Q: The target is the bacterial ribonuclease VapC.

Target sequence: MDLILDQIPAGASILIDTNPIIYFLKNSNSASRYQPLFEAVQQGRNELVVTPITLAEVLGGPARTGNEVLLERYEQALTGGAGWRFVALDAGIAVHAARLRARYRLKLPDAIQLATALAAGCFAVVTHDRDFSAVTEIPIIA

Starting minibinder: MSFRELKKAIKKIVKKAIENGDDPSELVKKLAKFYKKHDKFGSPIIILILLVELEEYIEKFEKK

Predicted complex (target, then binder):
Amino acid sequence: MDLILDQIPAGASILIDTNPIIYFLKNSNSASRYQPLFEAVQQGRNELVVTPITLAEVLGGPARTGNEVLLERYEQALTGGAGWRFVALDAGIAVHAARLRARYRLKLPDAIQLATALAAGCFAVVTHDRDFSAVTEIPIIA
Amino acid sequence: MSFRELKKAIKKIVKKAIENGDDPSELVKKLAKFYKKHDKFGSPIIILILLVELEEYIEKFEKK
């Protein structure tokens, strides 16, 4: 099993997609592939970029409970924590996403993820989604 | 403590809360104490690990 961190230089920013986060949180043994990355971020070696797409998708679980305090705590962790950088969607990112969507035939949320990673200066996108397989602008780490 | 060991310790806390009949507010107090002991840097990933276990407990408790 290849560790995700082995492919990531020190100091790099990484856009992380929803499924790697959920997979790590809910699968204690099978998530060891991501553990060094989250440790590196915790220690200040790397930075994670999180988008409104990832936020909305991760919040689905807590939102379903109807517990507003739980929802707020998830949001605070994903957007306000050390080593985790929330990057909002702006018009520049949206325009670039439209071009990437056309070029790679991506679903709109995926195109926004890619455009955000590029705008934020990320080294790579960490995702399980095969829809990124043709993308050449930035490393896609699965 | 590794994240694997951390997750295991949190699950043990939740298991004892079930055995004691603690409501979610009592579990939150126990998890907050555990968090203060094990995360001096306010790590988002550790917070999320705790929150996932609390989410699952809330759902289970409310169905009883």

A: All structures and outcomes here are computed predictions, not experimental measurements.

Q: Binder L48, in helix 3, nestles among target L25, Y74, A77, L78 and W84. What is the predicted verdict on L48W: tighter, looser, or the same binding?

A: Much looser, and the mutant has no reliable modelled pose. Tryptophan is probably too bulky for a hydrophobic pocket that leucine already fills.

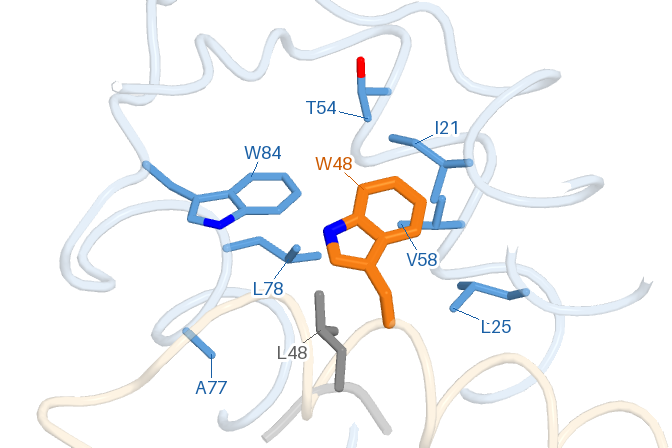
Binder L48W near target L25, A77, L78 and W84, with the old side chain gray, the new one orange and target residues blue. The close-ups each come from a single predicted structure, whose polar contacts are dashed; the description keeps to bonds found in a majority of the models.

Q: Binder P44, early in helix 3, rests against target G81 and W84. Is P44D predicted to undermine what the current lead does well?

A: Yes, it undermines it, and the binder's placement becomes uncertain. A charged aspartate likely pays to shed water beside this largely nonpolar patch.

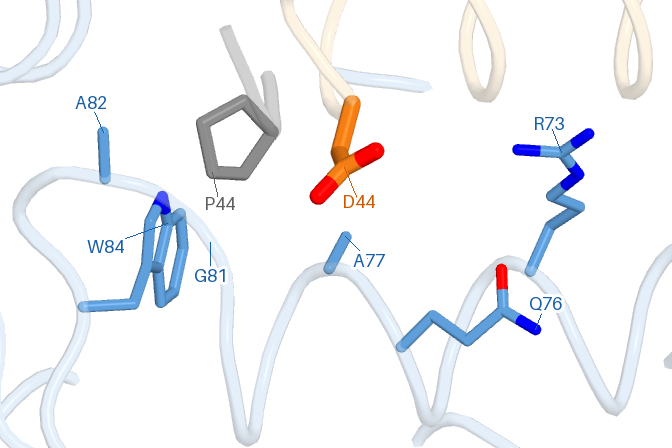
Binder P44D with target A77, G81, A82 and W84.

Q: Binder L51, in helix 3, lies against target L70, R73 and Y74. With L51K, is predicted binding increased, decreased, or unchanged?

A: Greatly decreased, with no dependable pose to inspect. Lysine would put a positive charge on a greasy surface next to target R73, which may explain the loss.

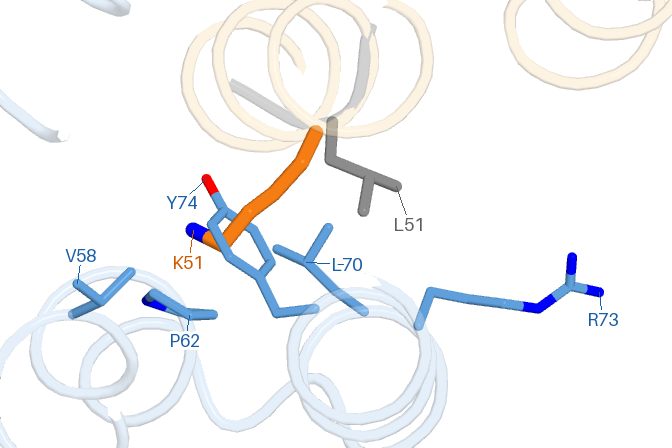
Binder L51K laid onto the earlier design's pose, with target L70, R73 and Y74.

Q: Binder K7, in helix 1, touches target F24 and hydrogen-bonds to its backbone. How does K7W rate in the predictions: helps, hurts, or neutral?

A: It hurts. Tryptophan leans on target L25, K26 and N27, but the hydrogen bond is gone. The new packing apparently cannot replace that polar anchor.

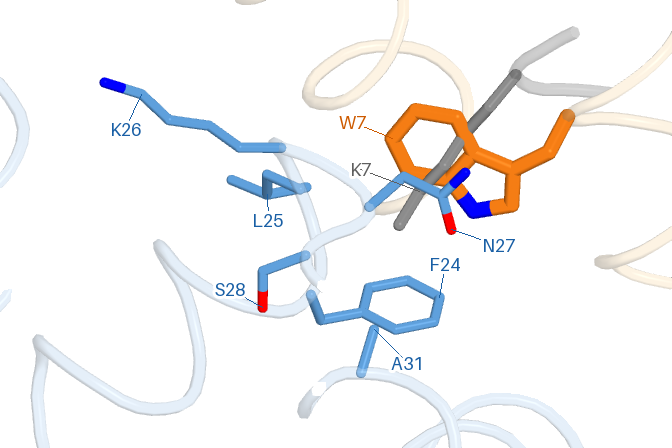
Binder K7W with target F24, L25, K26 and N27.

Q: Back at binder L51, which meets target L70, R73 and Y74, what does L51V do to predicted binding?

A: It weakens it sharply, and no convincing pose emerges. Valine is nonpolar but shorter and less comfortable in a helix, so reach and shape probably matter too.

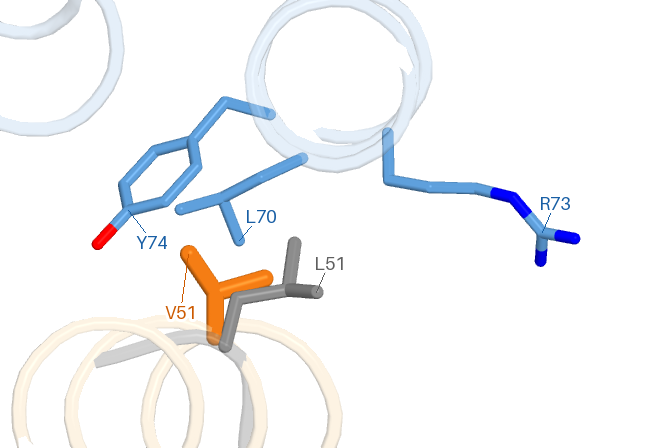
Binder L51V laid onto the earlier design's pose, beside target L70, R73 and Y74.

Q: Binder F3, in helix 1, contacts target F24, Q35, F38, E39 and Q42. Is F3N expected to bind tighter, looser, or the same?

A: Looser, and its contacts cannot be assigned with confidence. Small, polar asparagine likely gives up hydrophobic contact with the target's two phenylalanines.

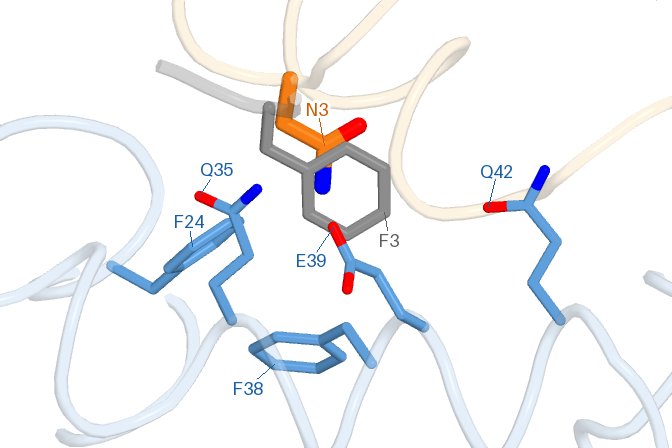
Binder F3N with target F24, Q35, F38, E39 and Q42.

Q: L51M puts methionine in place of the binder leucine facing target L70, R73 and Y74. Does it undermine the current lead's predicted binding?

A: Yes, it does. Methionine reaches the same residues, while binder K7 gains packing and a hydrogen bond with target N27, and binder P44 meets target A77. These contacts don't explain the loss, though a flexible methionine may fit less snugly than leucine.

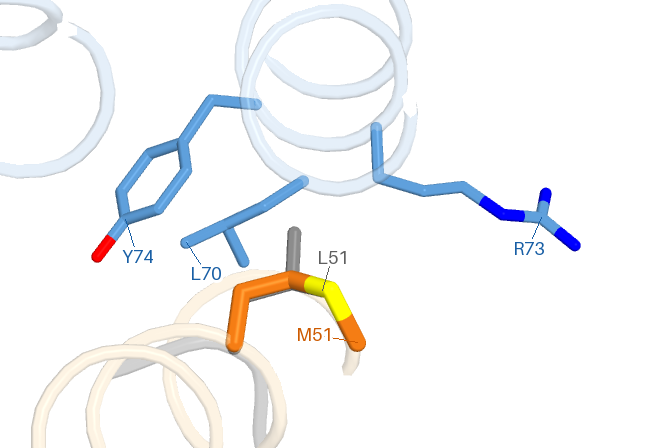
Binder L51M with target L70, R73 and Y74.

Q: K7R replaces the binder lysine that touches target F24 and bonds to its backbone. Is modelled binding increased, decreased, or unchanged?

A: Increased, and this mutant becomes the current lead. Arginine hydrogen-bonds to the backbones of target F24 and L25 and rests against N27. Elsewhere, binder P44 gains target A77, while binder V52 loses target K26. Arginine's broad guanidinium group probably helps by bridging neighbouring carbonyls.

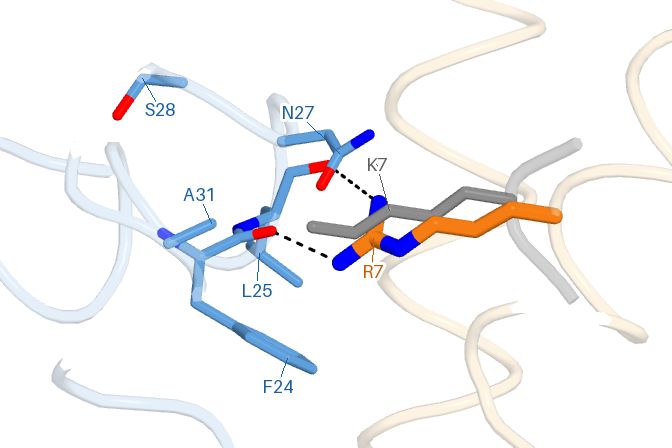
Binder K7R with target F24, L25 and N27.

Q: Binder P44 now touches target A77, G81 and W84. Is P44G predicted to help, hurt, or be neutral?

A: It hurts. Glycine only grazes target A77. Together with the aspartate result, this suggests that proline's compact nonpolar ring supplies useful packing, and perhaps rigidity.

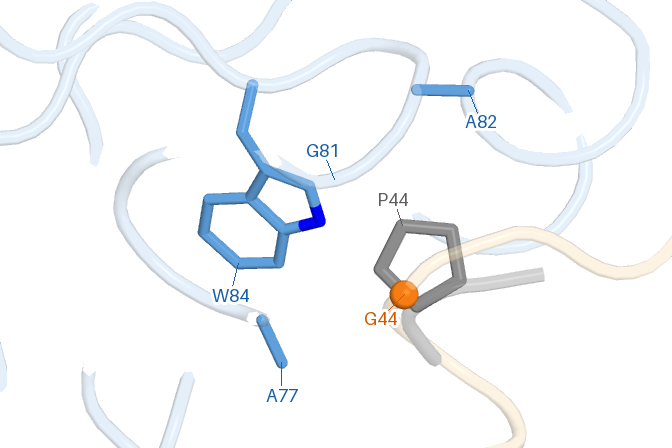
Binder P44G with target A77, G81, A82 and W84.

Q: Returning to binder F3, set against target F24, Q35, F38, E39 and Q42, what does F3L do to computed binding?

A: It strengthens it, so F3L joins K7R in the current lead. Leucine keeps those neighbours except Q42, and its backbone hydrogen-bonds to target E39. Binder V52 regains target K26, and binder P44 loses target A77. Unlike asparagine, leucine stays hydrophobic, and being smaller than phenylalanine may let the helix settle better.

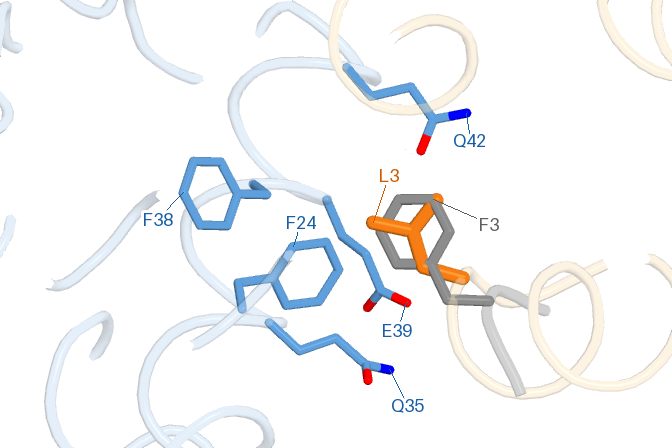
Binder F3L with target F24, Q35, F38, E39 and Q42.

Q: Binder S2, in the loop before helix 1, just brushes target E39. What is the predicted verdict on S2N: tighter, looser, or the same?

A: About the same, so the current lead keeps serine. Asparagine only skims target Q35 and E39, probably too lightly to matter.

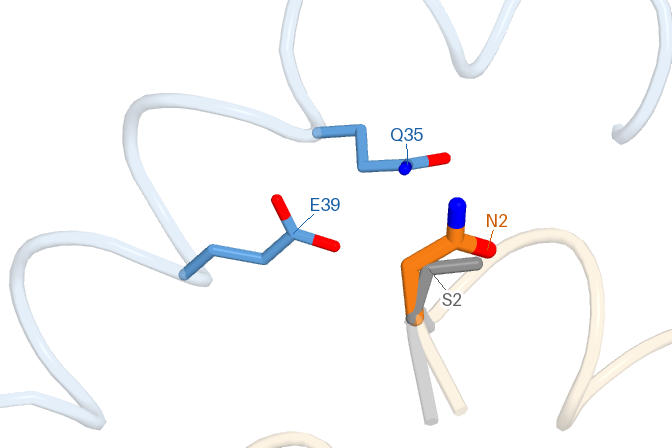
Binder S2N with target Q35 and E39.

Q: Binder I47, in helix 3, sits against target A77. Is I47L expected to undermine the current lead's hold on the target?

A: Yes, it undermines it. Leucine still touches target A77, and binder P44 recovers its own contact there, so the contacts leave this loss unexplained.

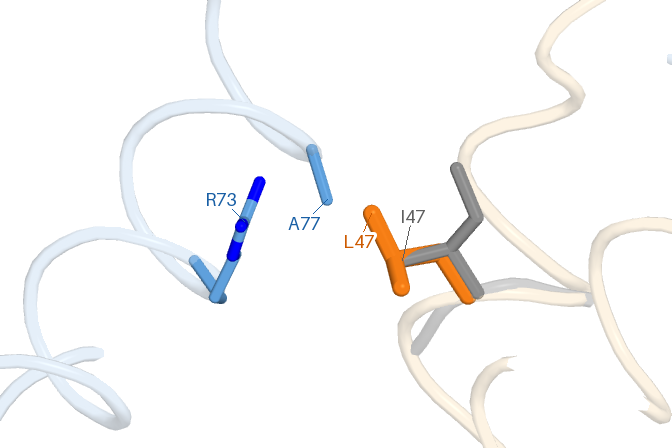
Binder I47L with target R73 and A77.

Q: Binder I49, also in helix 3, touches target F24. Does I49L leave predicted binding increased, decreased, or unchanged?

A: Increased, and the mutation is carried into the current lead. Leucine reaches target L25 as well as F24. Branching farther from the backbone seems to let it cover more of this hydrophobic patch.

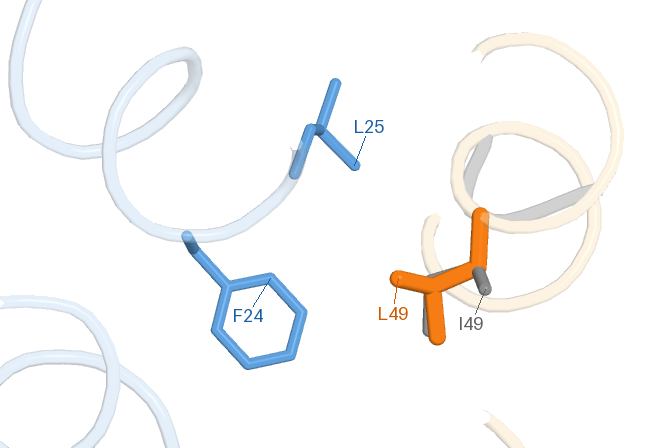
Binder I49L with target F24 and L25.

Q: Binder I45, in helix 3, tucks against target F24, F38 and W84. How does I45T rate for predicted binding: helps, hurts, or neutral?

A: It hurts. Threonine keeps only target F24. Binder I46 picks up target Q42, but binder L3 loses its backbone hydrogen bond to target E39. The aromatic cluster likely prefers a larger, fully nonpolar partner.

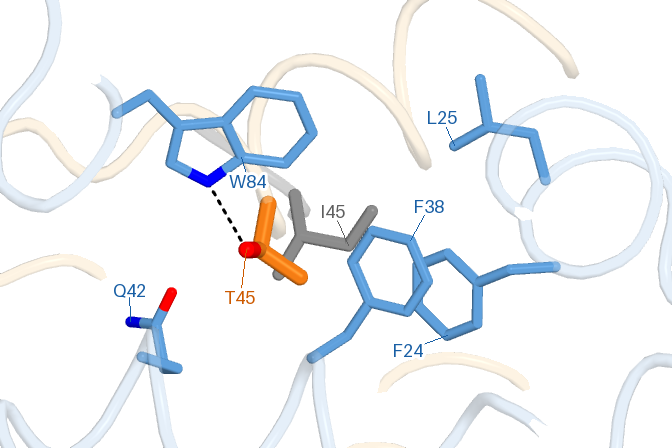
Binder I45T with target F24, F38, Q42 and W84.

Q: Binder E55, farther along helix 3, lies against target G61, P62 and L70 and hydrogen-bonds to Y74. What does E55D do to modelled binding?

A: It weakens it severely. Aspartate retains only target L70, and target Y74 bonds to the backbone of binder L51 instead. The charge is unchanged, so glutamate's extra reach is probably what counts.

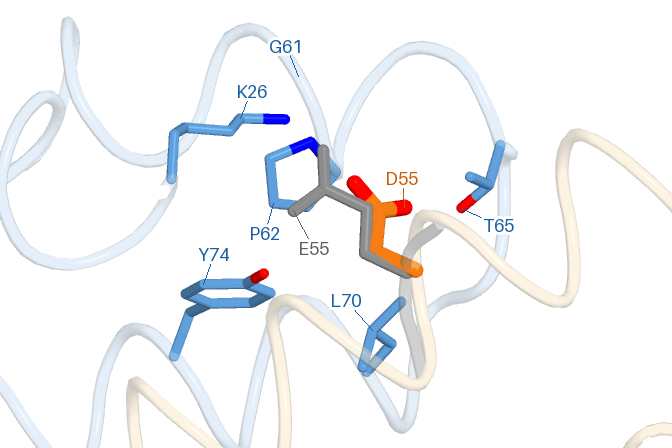
Binder E55D with target G61, P62, L70 and Y74.

Q: Binder L27, in helix 2, makes no consistent contact with the target. Is L27T predicted to bind tighter, looser, or the same?

A: Looser. Threonine has no lasting target contact either, but binder R7 loses its hydrogen bond to the backbone of target L25. A polar, beta-branched residue may disturb the binder's own fold and shift the interface indirectly.

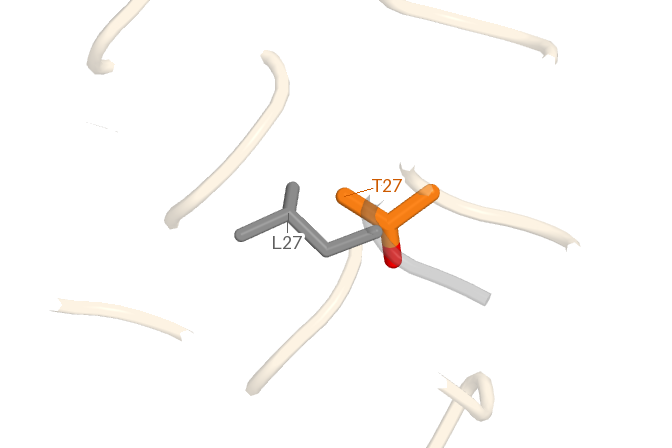
Binder L27T, with no target residue near enough to be drawn.

Q: Which design comes out best overall?

A: The one carrying F3L/K7R/I49L, which is predicted to bind far better than the starting design and has a confidently modelled interface.

Final sequence: MSLRELRKAIKKIVKKAIENGDDPSELVKKLAKFYKKHDKFGSPIIILLLLVELEEYIEKFEKK

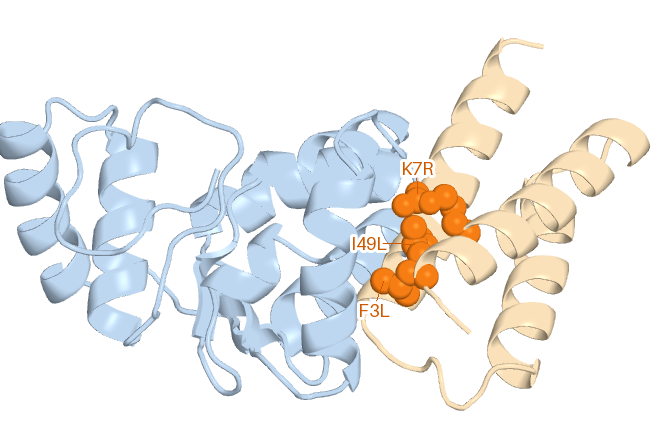
The whole final complex, with the target pale blue, the binder pale orange and the side chains that differ from the start as orange spheres.

Q: What does this target want from a binder?

A: The predictions favor a closely fitted hydrophobic face on helix 3. Binder L48 fills the pocket lined by target L25, Y74, A77, L78 and W84. Binder I45 meets the aromatic cluster of target F24, F38 and W84, and binder P44 sits against target G81 and W84. Leucine is the preferred residue among those tried at binder position 49, over target F24 and L25, and at binder position 51, against target L70, R73 and Y74. From helix 1, a leucine at position 3 adds cover for target F24 and F38.

Around that core, they favor polar side chains long enough to reach their partners: binder R7 for the backbone of target F24 and L25, and binder E55 for target Y74. The final model also shows a salt bridge from binder E56 to target K26, though no mutant tests its value.

On the binder, the predictions argue against tryptophan at 7 or 48, charge at 44 or 51, small polar residues at 3 or 45, and shorter side chains at 44, 51 or 55. They also favor keeping L27, although it lies away from the interface. Even conservative swaps need judging site by site, since changing isoleucine to leucine improves predicted binding at 49 and worsens it at 47.